Shaping an antibody Fv against a bacterial BolA protein

We start with an antibody Fv, a heavy chain (HC) paired with a light chain (LC), set against the helices and loops of a bacterial transcriptional regulator of the BolA family.

Here is the target: MAMQAQEIEDLIRAEFPNAKITITDLAGDGNHYAAEVIDESFKGKNRVQQQRAVYAALKGKMDGSNGELHALALTTKAPD

And here is the starting design: VH: EVQLEQSGAELMKPGASVKISCKATGYSITTYFMEWIKQRPGHSLEWIGEILVRSGKTYYNEKVKGKVTFTADASSNTAYMQLSSLTSEDSAVYYCARRNYLGTYWGQGTTLTVSS VL: DIELTQSPATLSVTPGDSVSLSCRASQSISDFLHWYQQKSHESPRLLIKYADELMSGIPSRFSGSGSGTDFTLSINSVETEDFGVYFCQQIKESPRTFGGGTKLDIK

Modelled complex:
């Protein structure tokens, strides 16, 4: 069963409690999402470091047989 | 300062149930996972599972399915782990922990002794 | 479940020695591995997150390396306060399993 947008947001917020998180259902299909995560902890971190921590927050719940990794377009950045 | 204070040592008989508490200070438990870890004497750490307090969603190690129940009370800022049908294999130190990107905090541990 | 195998089980050294502790995963966990130190009668202490990120307040003689299945915790010039047990934990997926530990003992 695919993750719902709220479940994705809840998992990310547990890891980054003060983040600004935006989840978008890209095709309205409940299967392909974009996530934007803006957090102070990302200051001084490169994109790989930021994104691995977000993927870890999903706890392997992304579809392992085909990986929700290609069902989630992820943008991370520090606040302006 | 974030602190996790666990309930005191328990001496229990086989077949009983026990509820271990983990009270957080310095943050609200609502948006965080609370993890639970078991350590028997002379053994490694064993991940029991975790609860996301806001949603009540739980993740259990399959090896403890039916043995362990996680709950939480947001108003008291306290998480709980209940163990049922106690056996000598349940004798261990039990830790609660909060882990996120910013850091990891562990409770002081609760010693459970199950003795006939 | 992802199994973590730590070696050696016990490592006896003299203060000042440099050591490496191994953790091997049964399948790739990328860099989703944490290292903990546990001293007698204490709760574990997080040393390194994500294989190589040293936690604030941990001495720089500690370092981590590896990715995929093979990971190493290194301690450069062991001090007396470093003796204890070291555990690795994978955080890629539930259950978030731990290794069996490596006990670092004084020789």
């Amino acid at each position: 069963m695919a993750m719902q947008a709220q479940e994705i947001e809840d998992l990310i917020r547990a890891e980054f409690p003060n983040a600004k998180i935006t989840i978008t259902d890209l095709a309205g299909d409940g299967n392909h999402y974009a996530a934007e995560v803006i957090d102070e902890s990302f200051k001084g971190k490169n994109r790989v470091q930021q994104q691995r921590a977000v993927y870890a927050a999903l706890k392997g719940k992304m579809d392992g047989s085909n990986g929700e990794l290609h069902a989630l377009a992820l943008t991370t950045k520090a606040p302006d | 300062e974030v602190q996790l204070e666990q309930s005191g040592a328990e001496l229990m008989k086989p077949g009983a149930s026990v509820k271990i508490s983990c009270k957080a200070t310095g943050y609200s438990i609502t948006t965080y996972f609370m993890e639970w870890i078991k350590q028997r004497p002379g053994h490694s750490l064993e991940w029991i599972g975790e609860i996301l307090v806001r949603s009540g969603k739980t993740y259990y190690n399959e090896k403890v399915k039916g043995k362990v129940t996680f709950t939480a009370d947001a108003s008291s800022n306290t998480a709980y782990m209940q163990l049922s049908s106690l056996t000598s294999e349940d004798s261990a130190v039990y830790y609660c922990a909060r882990r996120n990107y910013l850091g990891t905090y562990w409770g002081q541990g609760t010693t459970l002794t199950v003795s006939s | 479940d992802i199994e973590l195998t730590q070696s050696p089980a016990t490592l006896s050294v003299t203060p000042g020695d440099s050591v490496s502790l191994s953790c091997r995963a049964s399948q790739s966990i990328s860099d989703f591995l944490h290292w903990y130190q546990q001293k007698s009668h204490e709760s574990p202490r997080l040393l390194i997150k994500y294989a190589d990120e040293l936690m604030s307040g941990i001495p720089s003689r500690f370092s981590g390396s590896g990715s995929g299945t093979d990971f190493t915790l290194s301690i450069n010039s062991v001090e007396t306060e470093d003796f204890g047990v070291y555990f690795c934990q994978q955080i890629k997926e539930s259950p978030r399993t731990f290794g069996g530990g490596t006990k670092l003992d004084i020789k």

Numbering runs sequentially along each chain, and residues without an HC or LC label belong to the target. Nothing here is measured in a lab: every structure and outcome is a computed prediction.

The heavy chain lies along the helix carrying E7, D10, L11 and A14, and its third binding loop, CDR-H3, reaches E15 and F16. HC E50 forms a salt bridge with K59. The light chain gathers three acidic residues and two aromatic rings around R52. Each step is compared with the current lead, which for now is this design.

We begin with LC Y50T, which would seem to leave predicted affinity lower. The tyrosine lies against R52, A53 and A56, and with threonine no reliable pose emerges. A short side chain probably cannot cover that stretch of helix.

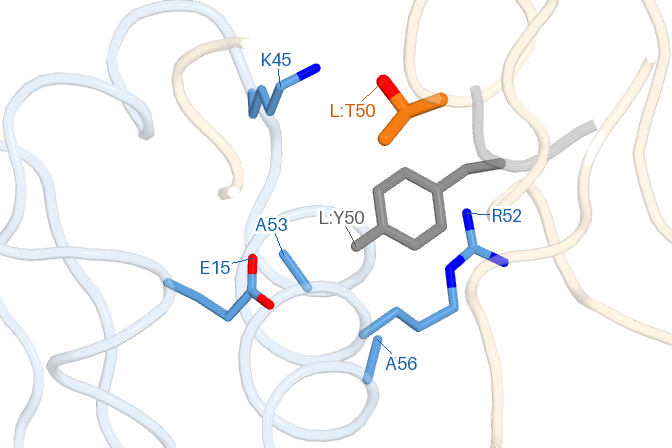
LC Y50T is shown near R52, A53 and A56, with the old side chain gray, the new one orange and target residues blue. Dashes in these pictures mark polar contacts in a single prediction; the discussion ignores those that don't recur across predictions.

With HC E50R in place, predicted binding falls sharply. The glutamate pairs with K59, whereas the arginine variant has no dependable pose. The likely trouble is a positive charge facing a lysine, with LC R96 already nearby.

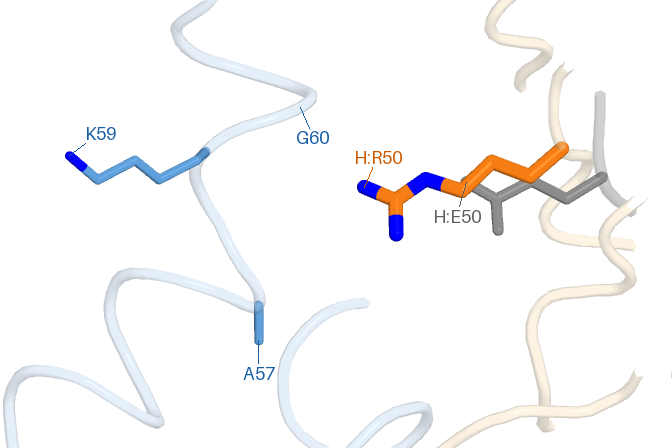
HC E50R is shown with A57, K59 and G60.

If we make HC Y101Q, the binder is expected to bind about equally well. Glutamine keeps the backbone-to-backbone hydrogen bond with E15 and still touches F16, but gives up the ring's contacts with S41 and A53. The backbone may be doing enough here. We keep the starting design.

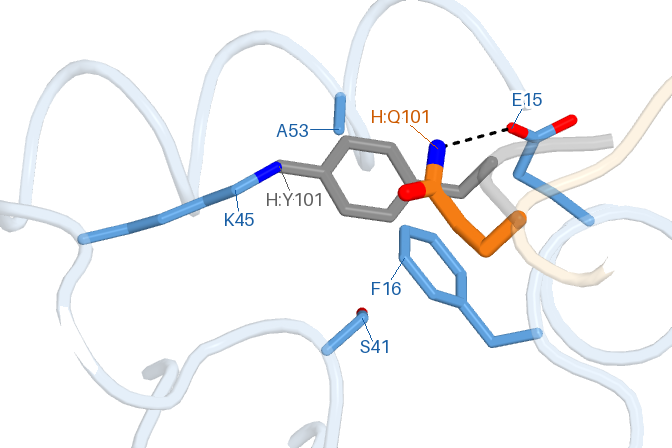
HC Y101Q is shown with E15, F16, S41 and A53.

Next, LC E53L appears to leave computed affinity far lower. This CDR-L2 glutamate bridges both K45 and R52. Leucine can pair with neither charge, which plausibly explains why the complex no longer settles into a clear arrangement.

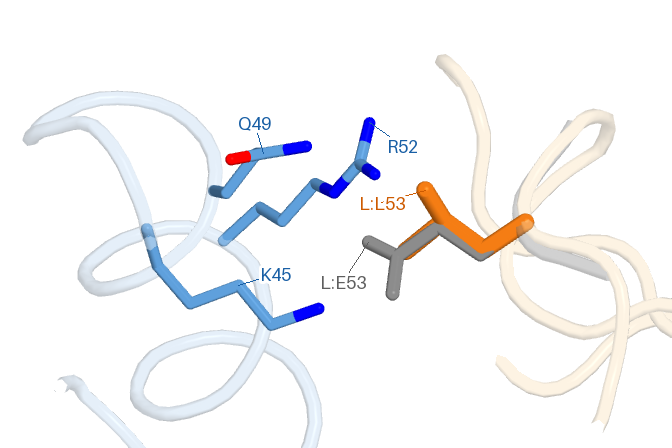
LC E53L, laid onto the earlier design's pose, is shown with K45, Q49 and R52.

With HC L102I, predicted binding rises. The leucine in CDR-H3 has no consistent contact, while isoleucine rests against P17. Branching closer to the backbone may put its nonpolar surface within reach of the proline ring. This becomes the current lead.

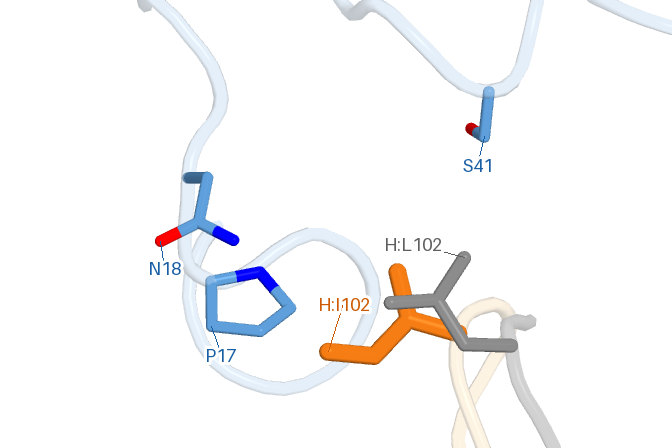
HC L102I is shown with P17, N18 and S41.

Make LC I29V + LC Y50L, and the binder should, by prediction, bind about as well. Position 29 stays off the target either way. LC L50 loses A56 but still covers R52 and A53, and its backbone hydrogen bonds to R52. The pair is not carried forward.

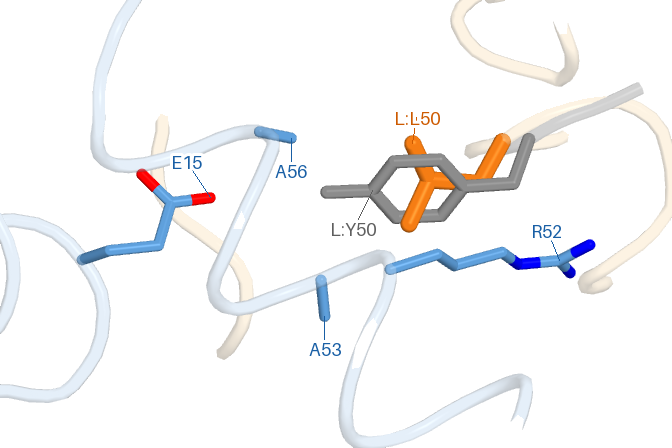
LC Y50L is shown with R52, A53 and A56.

It would seem that LC E53T leaves predicted affinity much lower, again without a trustworthy pose. Threonine is polar, but it is short and uncharged. With both replacements failing, we can infer that K45 and R52 call for the glutamate's negative charge.

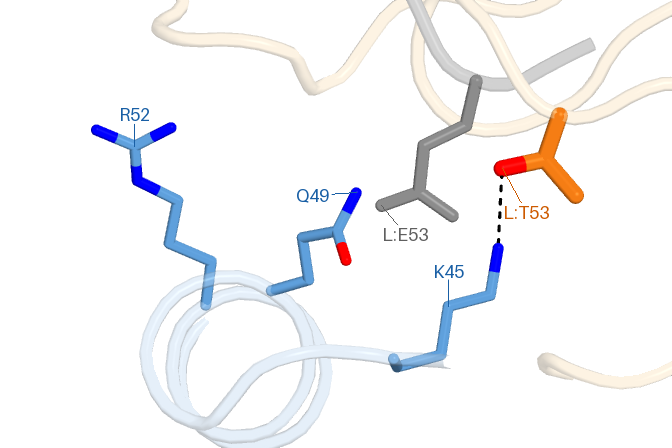
LC E53T is shown with K45, Q49 and R52.

With HC N100S + LC K92I, modelled binding stays level. Serine still touches E15 but loses the asparagine's hydrogen bond to the A14 backbone. In CDR-L3, isoleucine packs against K59, which the lysine only grazes. Meanwhile HC F33 and HC E50 shift from K59 to K61. Gains and losses may cancel, and the current lead stands.

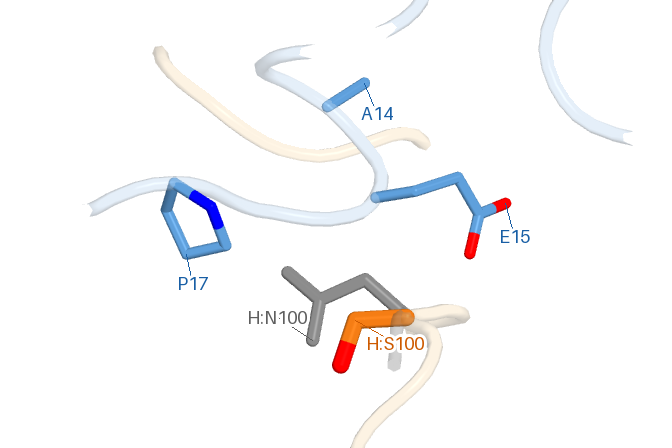
HC N100S is shown with A14, E15 and P17.

If HC I102R + LC D31G is made, the binder is predicted to bind worse. Arginine trades P17 for S41, glycine gives up the aspartate's salt bridge with R52, and HC N100 loses its bond to A14. Either mutation could be responsible.

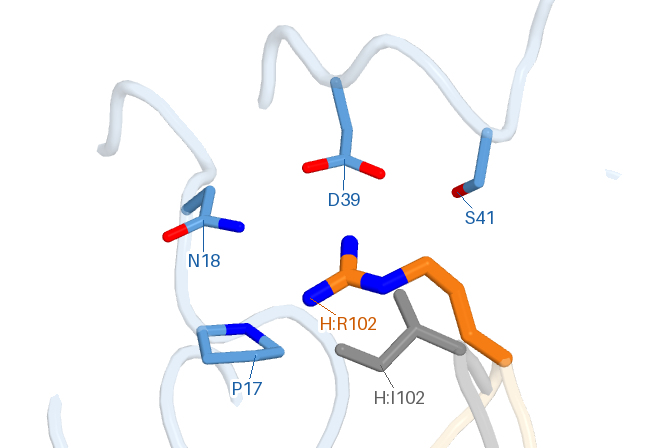
HC I102R is shown with P17, N18, D39 and S41.

Now LC Y50L alone, which seems to leave computed affinity far lower. The tyrosine's contacts with R52, A53 and A56 give way to no credible pose. The contacts do not explain why leucine is tolerated alongside LC I29V, so we should treat that tolerance as fragile.

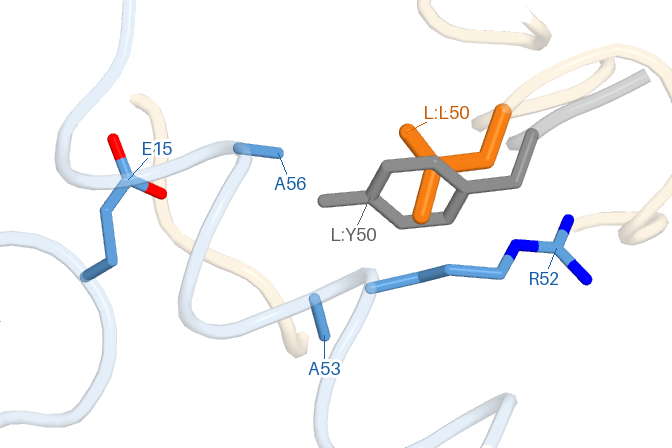
LC Y50L is shown with E15, R52, A53 and A56.

With HC Y101Q made on the current lead, predicted binding drops steeply. The tyrosine spans E15, F16, S41 and A53, and the glutamine variant finds no convincing pose. This mutation is neutral in the starting design, which differs only at neighboring HC 102. Perhaps the loop depends more on the ring once isoleucine sits beside it.

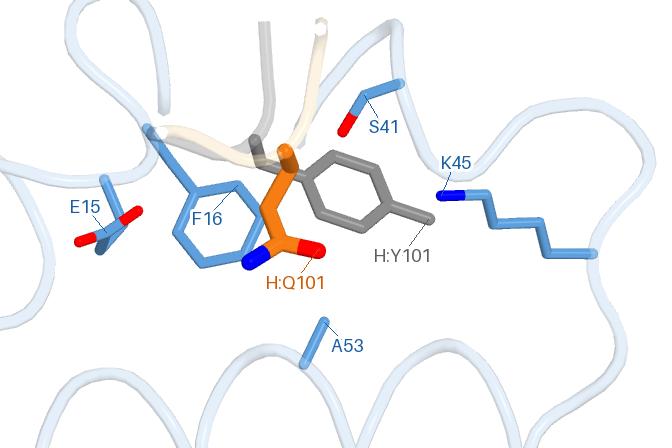
HC Y101Q is shown with E15, F16, S41 and A53.

If we make HC Y59F + HC I102F, the binder is expected to bind less well. HC F59 still lies against K61, and HC F102 adds F16 and S41 to its contact with P17. Yet HC N100 loses its bond to A14, and HC E50 its packing against K59. The larger ring may disturb the loop, though we cannot separate the two mutations.

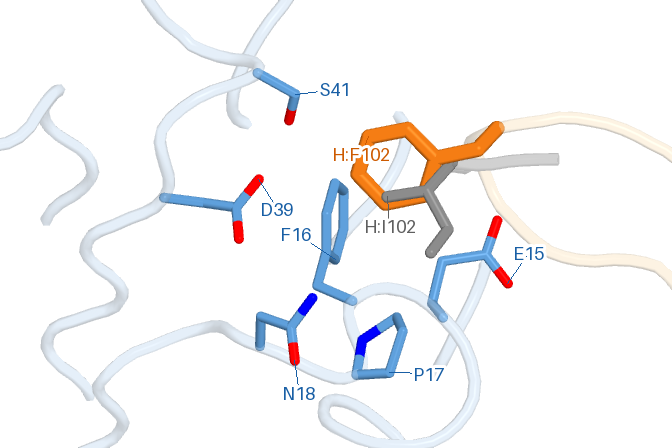
HC I102F is shown with F16, P17 and S41.

It would seem that LC M55E + LC K92I leaves predicted affinity far higher. LC I92 packs against K59, HC F33 and HC E50 again move to K61, and HC N100 keeps its bond to A14 while gaining P17. Position 55 makes no lasting contact before or after. Removing a lysine and adding a glutamate may suit this positively charged face, but neither mutation is tested alone. Both go into the new current lead.

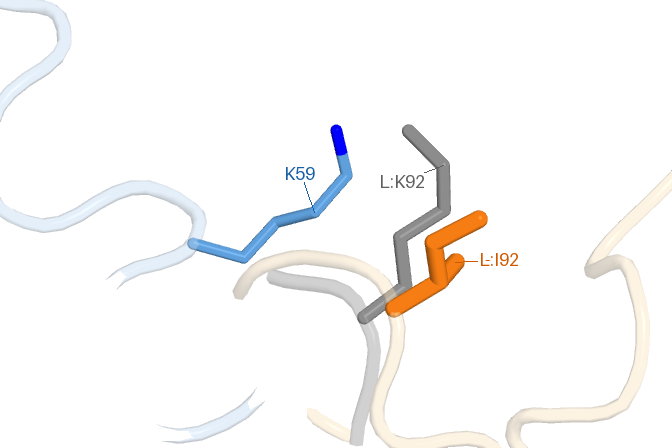
LC K92I is shown with K59.

With HC N100A + LC I92E, computed binding holds about level. Alanine still touches E15 but loses A14 and P17. Glutamate replaces packing against K59 with a salt bridge, and HC R99 gains another with E15. The new charge pairs may offset the losses, and we keep the current lead.

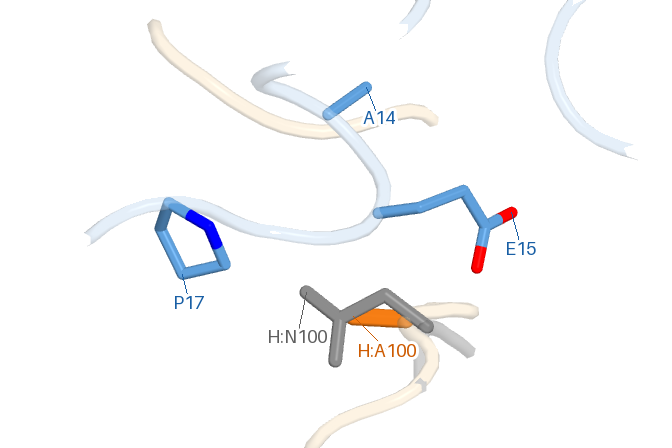
HC N100A is shown with A14, E15 and P17.

If HC Y101I + LC F32T is made, the binder is predicted to bind far worse. Isoleucine keeps the backbone bonds to E15 but loses contact with A53 and the tyrosine's hydrogen bond to K45. Threonine only brushes R52 and A56, where phenylalanine packs. HC F33 and HC E50 also slip back to K59. Two rings go at once, so we cannot apportion the loss.

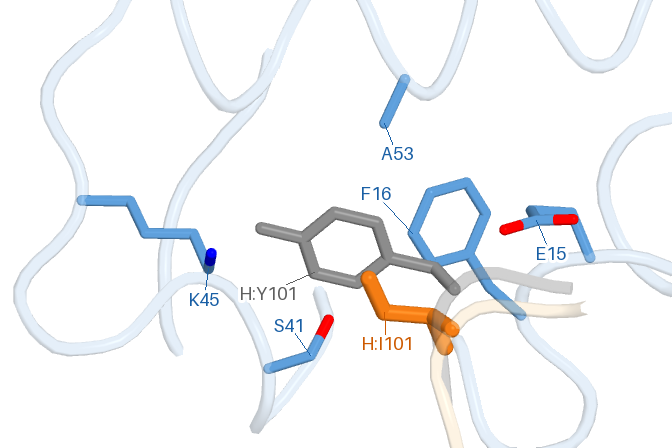
HC Y101I is shown with E15, F16, S41, K45 and A53.

HC R99P would seem to leave modelled affinity lower. The arginine hardly meets E15, and proline makes no steady contact. Further along, HC N100 gains a bond to the E15 backbone but loses P17, while HC Y101 loses its backbone pairing with E15 and its bond to K45. Proline's rigid backbone probably reshapes CDR-H3.

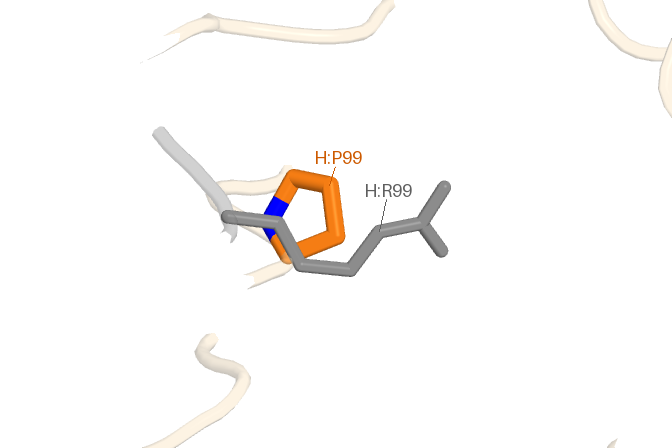
HC R99P is shown with no target residue close enough to draw.

Our best design, then, is HC L102I + LC M55E + LC K92I. It is predicted to bind far better than the start, with moderate confidence in its interface.

Here is its sequence: VH: EVQLEQSGAELMKPGASVKISCKATGYSITTYFMEWIKQRPGHSLEWIGEILVRSGKTYYNEKVKGKVTFTADASSNTAYMQLSSLTSEDSAVYYCARRNYIGTYWGQGTTLTVSS VL: DIELTQSPATLSVTPGDSVSLSCRASQSISDFLHWYQQKSHESPRLLIKYADELESGIPSRFSGSGSGTDFTLSINSVETEDFGVYFCQQIIESPRTFGGGTKLDIK

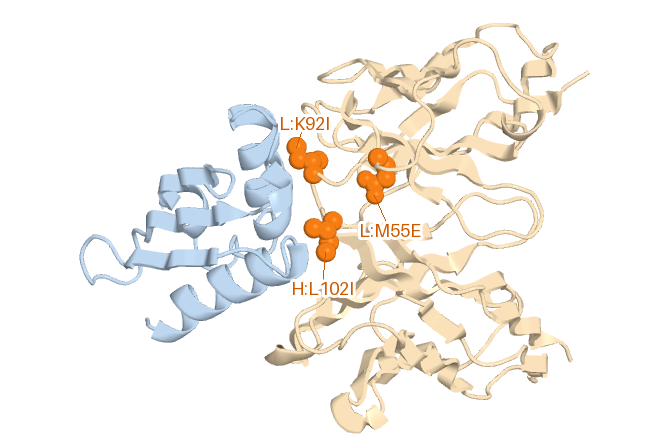
The final complex is shown with the target pale blue, the binder pale orange and the side chains that differ from the start as orange spheres.

So what does this target want? The predictions favor acidic side chains facing its basic residues: LC E53 at K45 and R52, supported by LC D31 and LC D52, and HC E50 at K59 or K61. They favor tyrosine at LC 50 against the R52 helix and at HC 101 beside E15 and F16, with LC F32 best retained. Isoleucine suits HC 102 against P17. At LC 92, isoleucine or glutamate can engage K59, and the best design pairs the isoleucine with LC E55.

The predictions argue against neutralizing LC E53, putting a positive charge at HC 50, or placing proline at HC 99. They also discourage trading the interface rings for nonaromatic side chains, since a swap tolerated in one design can fail badly in a close relative.